Interviewer: The target is nitroreductase, with this sequence: MARNGAEQGGSGQGGLELAGVIADRWSPRAFDAGAALGEDEARSLFEAARWAASHGNTQPARFLLARRGEPAHERVFAALSRGNRTWAGSASALVVAALATSDAKGPLPNAEFGLGLAVQNLVLQAVQLGLVAHQMGGFDPEALREALSIPGDVRPVVVIAVGREGDGSDLPEDLRAKDERPRKRKPLAETVFSGKWGEAAFTPETPATS

The starting minibinder is: RREPTPEEQARLERLKRKLRAHLRGEAVGETVPTQEDLVWFANLAAELGDPKAPDVDVTYDDDLDDLVAAVLAYLES

Backbone model:
């Protein structure tokens, strides 16, 4: 089972400590096809998204929840790419995450950033609830607009598979192998700077090998 | 089920070289495969209709190197 962490992982010995929902977050393709998303669970996910910060509190995030077995689920699934259709149908729900580009007061500033904040809240809430979530960019946005009557001032950005983790017995071997690969991130020295752009804010302490 | 045009075939050969260089850690400058290269390949694969062509979809936790390896294996087969 993949875990995130500063090289060592775990509760702070020899490394940095992460909040549990951040440490446990990952994007499996193996979903339990028999698990349903409960009504209270679904409400909780979108409540977490609702409390995300946004530029000027303009709240640009919009969601369409399509539970497995509903006609909308079939429409969202059909818009997924060929590769994503091989696995994402087993999730309890597919969620279209989209941004509003404007409202009655005019264009919404930094709407994509605001959508990202809301989606990450949803994803971390899923982890807190014992669920998993996997964001996909592989879908046909115009097919999705037509199938769901999404208006022109709303732009679909990701489709999220949400459900409970499965054992992977129904996945092709190459997809199971993807779930087993170690997760990697760039060192902080490459992404966090201080003083001037490009000057690392932190020196490496004791890099883990492997 | 159409065949690639000569121009498409030439671009596929250039893409193959870029992907090899990338996996070997040798890609620099113009030999670095780009997002546009991968989108172009995906569109071509859809037009060709080959069921063995890999999807080039990268989800938000995938590693791009795995996609590059799959596309290269397909092009070399």

Every structure and every effect on binding here is a model's prediction, with nothing measured.

The first mutant changes binder Ala46 to Glu, in helix 2, where alanine has no steady target contact. How would its affinity compare?

Designer: It is predicted to be higher, so this becomes the running best. Glu46 forms a salt bridge with target Arg85, suggesting that the longer, acidic side chain reaches a charge alanine cannot use.

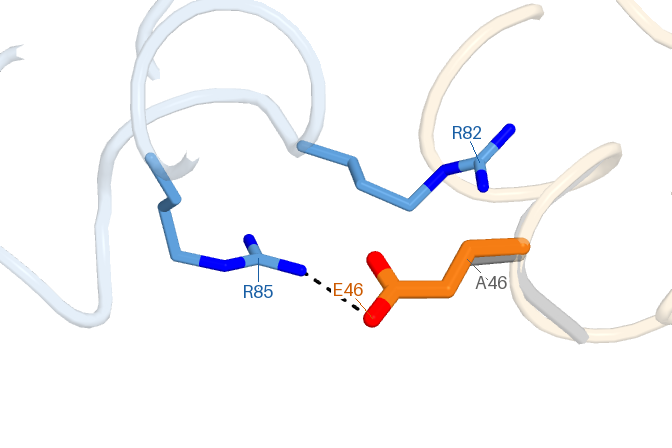
Ala46 to Glu near Arg82 and Arg85, with the old binder overlaid on the new pose, the old side chain gray, the new orange and target residues blue. Throughout, dashed lines are the polar contacts of just the one model drawn; the discussion ignores those that don't recur across predictions.

Interviewer: Also in helix 2, binder Gln35 rests against target Gly137 and hydrogen-bonds to its backbone. Would Gln35 to Asp improve the design?

Designer: Yes, an improvement is predicted, and Asp35 is carried forward. It only grazes Gly137 and loses the hydrogen bond, so the contacts don't explain the gain.

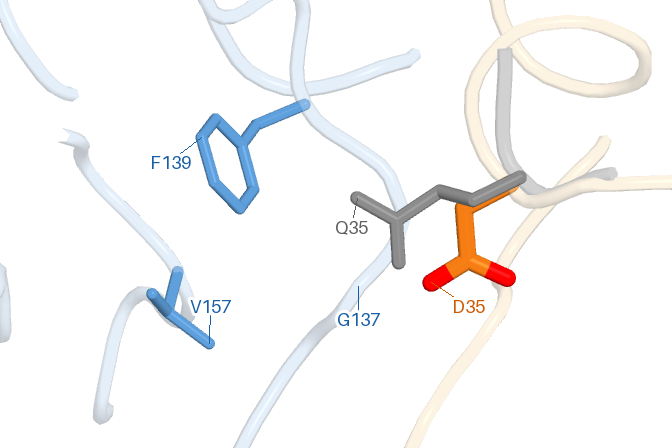
Gln35 to Asp, with target Gly137, Phe139 and Val157.

Interviewer: Binder loop residue Tyr60 pairs backbones with target Gln135 and lies against Gln135, Met136 and Val158. Does Tyr60 to Thr make a better or worse binder?

Designer: A far worse one, by prediction. Threonine keeps the Gln135 contacts but loses Met136 and Val158, probably because it lacks the aromatic ring's reach.

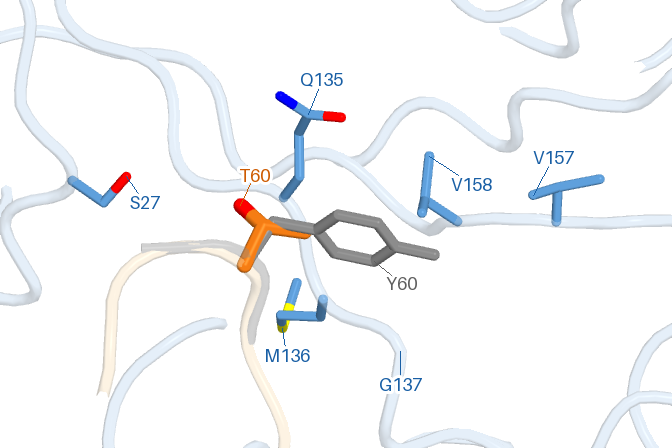
Tyr60 to Thr, with target Gln135, Met136 and Val158.

Interviewer: Val39, in the binder's helix 2, nestles against target Gly138, Phe139 and Asp140. Is Val39 to His likely to harm binding?

Designer: Yes, harm is expected. Histidine only brushes Phe139, and binder Asn43, Val56 and Val58 lose hydrogen bonds to the target, though other contacts appear. The larger, polar ring seems to fit poorly where valine sits snugly.

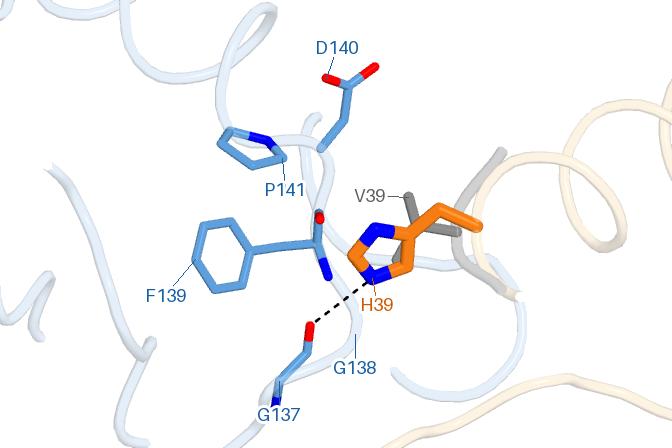
Val39 to His, with target Gly138, Phe139 and Asp140.

Interviewer: Binder loop residue Asp61 forms salt bridges with target Arg25 and Arg185 and hydrogen bonds with Ser27. Imagine changing only Asp61 to Asn. How would affinity compare?

Designer: It is predicted to fall below the running best. Asparagine hydrogen-bonds to target Asp179 and the Ser27 backbone and touches His134, but both salt bridges vanish. Since its shape resembles aspartate's, the missing charge is the likely cause.

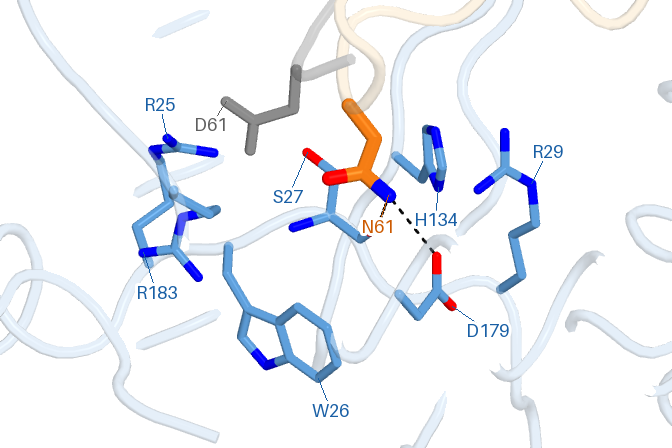
Asp61 to Asn, with target Arg25, Ser27, His134 and Asp179.

Interviewer: Back in helix 2, binder Asp35 only skims target Gly137. Would Asp35 to Glu be an improvement?

Designer: No, it is a predicted setback. Glu35 finds no steady partner, and binder Val39 loses its hold on target Gly138, Phe139 and Asp140. The charge is unchanged, so the extra length may disturb how the helix sits.

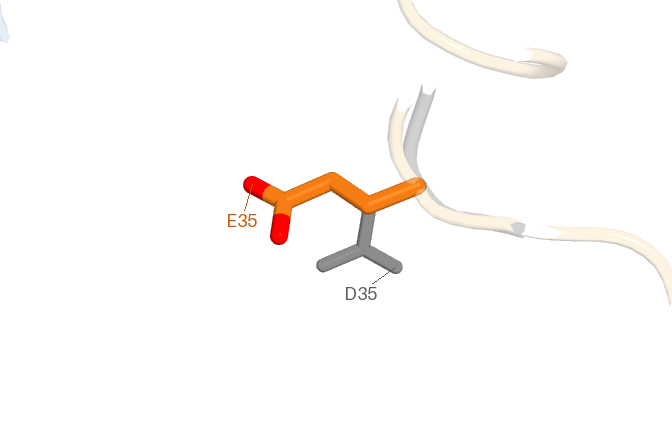
Asp35 to Glu, with the old binder overlaid on the new pose and no target residue close enough to draw.

Interviewer: Does Asp61 to Glu, at the binder position facing target Arg25, Arg185 and Ser27, make a better or worse binder?

Designer: Neither; predicted binding is comparable, and Asp61 stays. Glutamate keeps both salt bridges and a Ser27 hydrogen bond, and adds a bridge to target Arg183. Alongside the asparagine mutant, this suggests that charge matters more here than length.

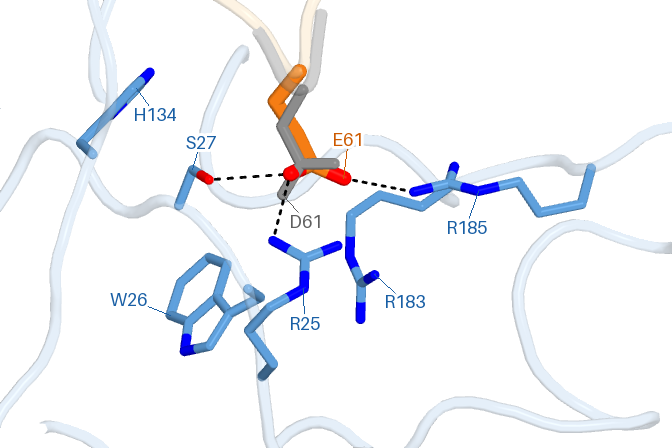
Asp61 to Glu, with target Arg25, Ser27, Arg183 and Arg185.

Interviewer: Tyr60 to Ala removes the binder ring that lies by target Gln135, Met136 and Val158. Is that likely to be harmful?

Designer: Yes, modelled binding is weaker. The Gln135 contacts survive, but those with Met136 and Val158 go, as do backbone hydrogen bonds from binder Val56 and Val58. That again points to the ring, though the contacts don't explain why threonine fares worse than alanine.

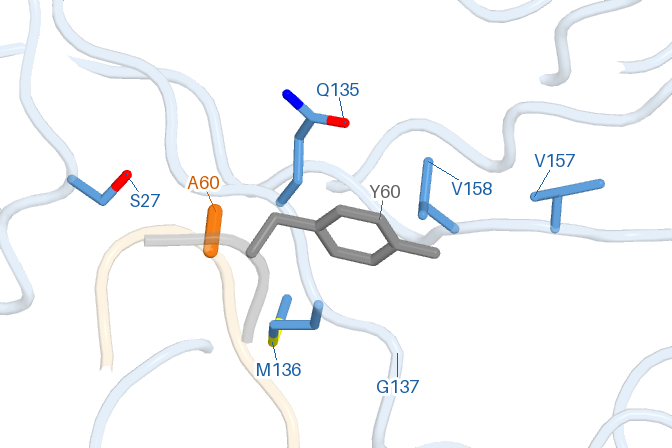
Tyr60 to Ala, with target Gln135, Met136 and Val158.

Interviewer: Binder loop residue Asp57 forms salt bridges with target Arg29 and Lys178 and touches Gly83. How would affinity compare after Asp57 to Gly?

Designer: It is predicted to be roughly unchanged, so Asp57 stays. Glycine makes only glancing contact with target Arg29, Ser81, Gly83 and Asn84. Either the bridges add little, or glycine's backbone freedom offsets their loss.

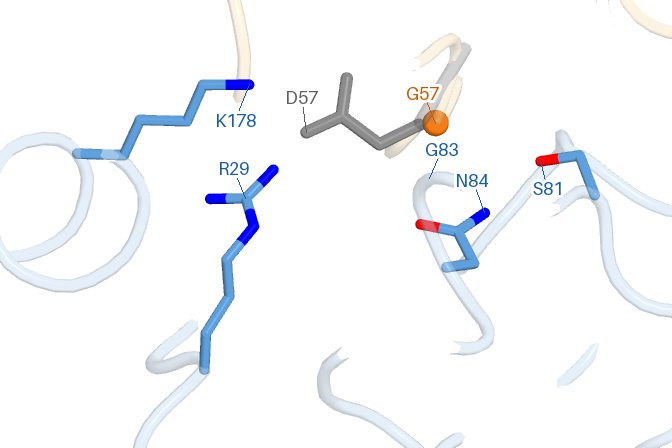
Asp57 to Gly, with target Arg29, Gly83 and Lys178.

Interviewer: In the same loop, binder Asp55 pairs with the charge of target Arg82 and leans on Gly83. Would Asp55 to Asn improve on the running best?

Designer: No, the prediction is a setback. Asparagine still touches Gly83 but loses the salt bridge, and binder Val56 loses its backbone bond to Gly83. The charge pair probably helps hold this stretch in place.

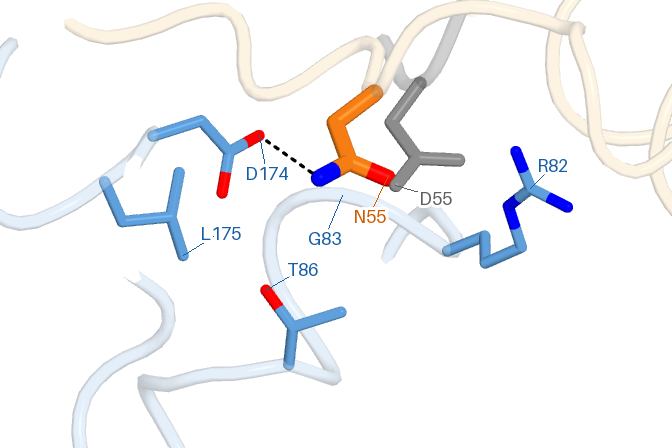
Asp55 to Asn, with target Arg82 and Gly83.

Interviewer: In helix 3, binder Asp66 makes a salt bridge with target Arg181. Does Asp66 to Leu give a better or worse binder?

Designer: Neither; computed binding stays comparable, and Asp66 is kept. Leucine lies against Arg181, so nonpolar contact may replace the bridge, or the position may simply contribute little.

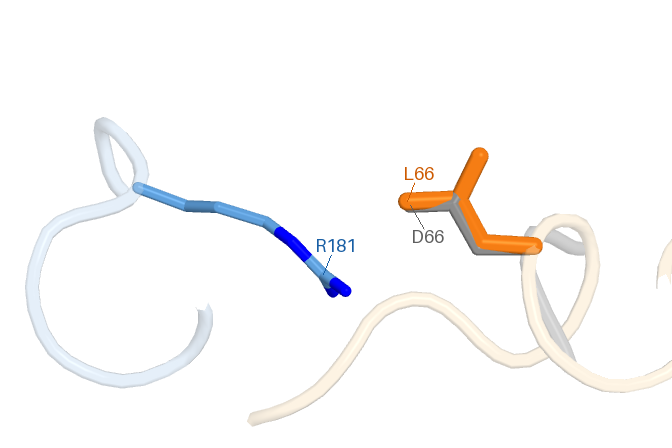
Asp66 to Leu, with target Arg181.

Interviewer: Return to binder Asp57, with its bridges to target Arg29 and Lys178. Is Asp57 to Ile likely to hurt binding?

Designer: Yes, it is predicted to hurt. Isoleucine touches target Gly83 and Leu175 and loses the bridges, while binder Val56 and Val58 lose backbone bonds to target Gly83 and Asn84. Since glycine manages without the bridges, I suspect the branched side chain distorts the loop.

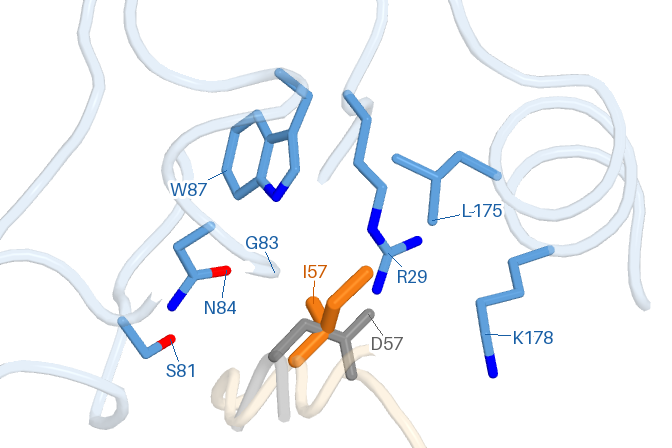
Asp57 to Ile, with target Arg29, Gly83, Asn84, Leu175 and Lys178.

Interviewer: Binder loop residue Asp62 also forms a salt bridge with target Arg29. How would a mutant differing only by Asp62 to Ala compare?

Designer: Its predicted affinity is lower. Alanine makes no lasting target contact, and binder Val58 loses its hydrogen bond to target Asn84. The bridge plausibly helps anchor the loop.

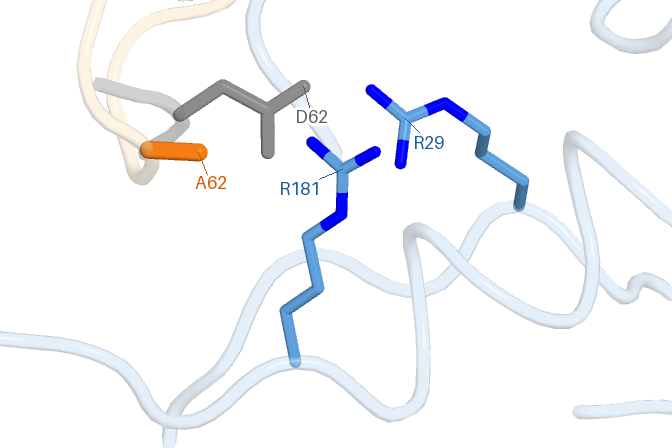
Asp62 to Ala, with target Arg29 and Arg181.

Interviewer: Ala42, in the binder's helix 2, just grazes target Ser81. Would Ala42 to Asp improve the design?

Designer: Yes, a large improvement is predicted, making this the running best. Asp42 sits against target Ser81 and Arg82, with both a salt bridge to Arg82 and a hydrogen bond to its backbone. Binder Pro54, Asp55 and Val56 also gain contacts with that patch, so the mutation appears to seat helix and loop together.

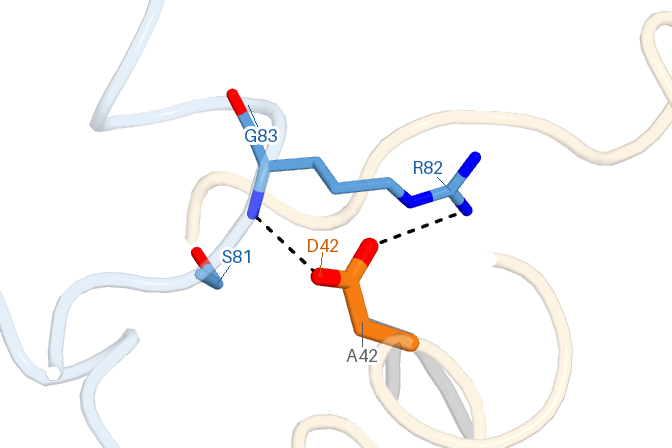
Ala42 to Asp, with target Ser81, Arg82 and Gly83.

Interviewer: Binder loop residue Val58 touches target Gly137, and its backbone hydrogen-bonds to Asn84, Gly137 and Gly138. Is the binder better or worse with Val58 to Phe?

Designer: Worse, according to the prediction. Phenylalanine keeps all those interactions and its neighbours even gain some, so the contacts don't explain it. The ring may be awkward to accommodate where the backbones run so close.

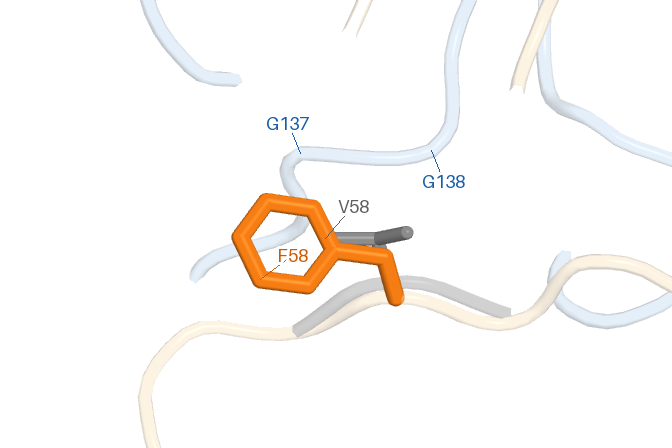
Val58 to Phe, with target Gly137 and Gly138.

Interviewer: Asp57 to Asn neutralizes the binder side chain that bridges to target Arg29 and Lys178. Is that likely to be harmful?

Designer: Yes, predicted binding is far worse. Asparagine still touches target Gly83 and bonds to the Asn84 backbone, but the bridges go, and binder Asp55 and Val56 lose contacts along target Ser81 to Gly83. Given the glycine result, charge alone is an unlikely explanation, although that mutant lacks Asp42. The new hydrogen bond may pull the loop out of position.

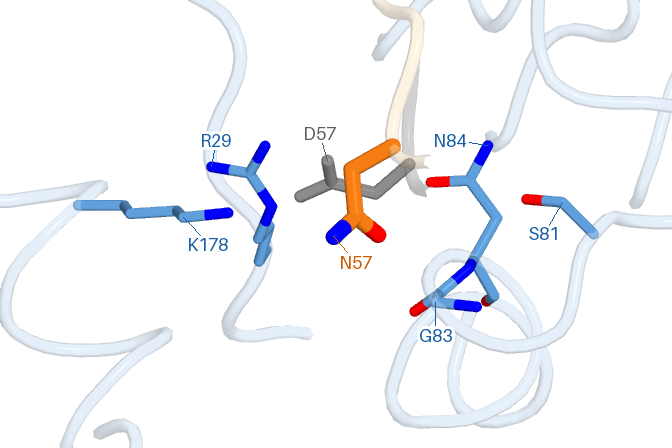
Asp57 to Asn, with target Arg29, Gly83, Asn84 and Lys178.

Interviewer: Which design ranks best overall?

Designer: The one combining Ala46 to Glu, Gln35 to Asp and Ala42 to Asp. It is predicted to bind far better than the start, with a confidently modelled interface. Its sequence is: RREPTPEEQARLERLKRKLRAHLRGEAVGETVPTDEDLVWFDNLAEELGDPKAPDVDVTYDDDLDDLVAAVLAYLES

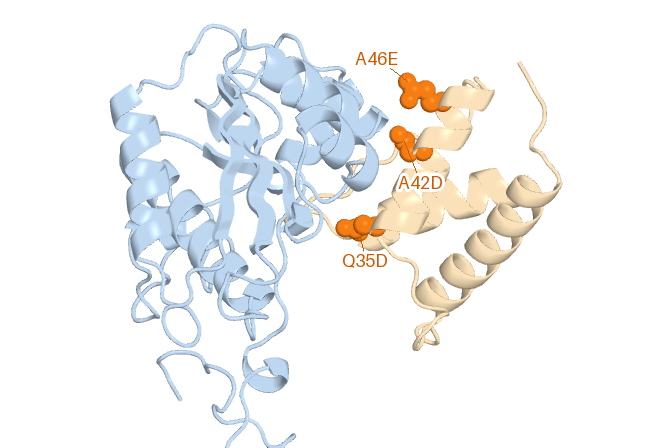
The final complex, with the target pale blue, the binder pale orange and the side chains that differ from the start as orange spheres.

Interviewer: What does this target want from a binder?

Designer: The predictions favor acidic side chains facing its arginines. On the binder, that means Asp42 and Asp55 for target Arg82, Glu46 for Arg85, Asp62 for Arg29, and Asp or Glu at 61 for Arg25, Arg183 and Arg185. They also favor close packing, with compact Val39 against target Gly138 to Asp140, aromatic Tyr60 reaching target Met136 and Val158, and Val58 where the backbones pair. Binder position 35 prefers Asp to the longer Gln or Glu, while 66 accepts Asp or Leu.

They argue against removing the binder's charge at 55, 61 or 62, shrinking Tyr60, or putting rings at 39 or 58. Position 57 tolerates Gly in place of Asp, but Ile and Asn appear to loosen the loop's backbone bonds to the target and are best avoided.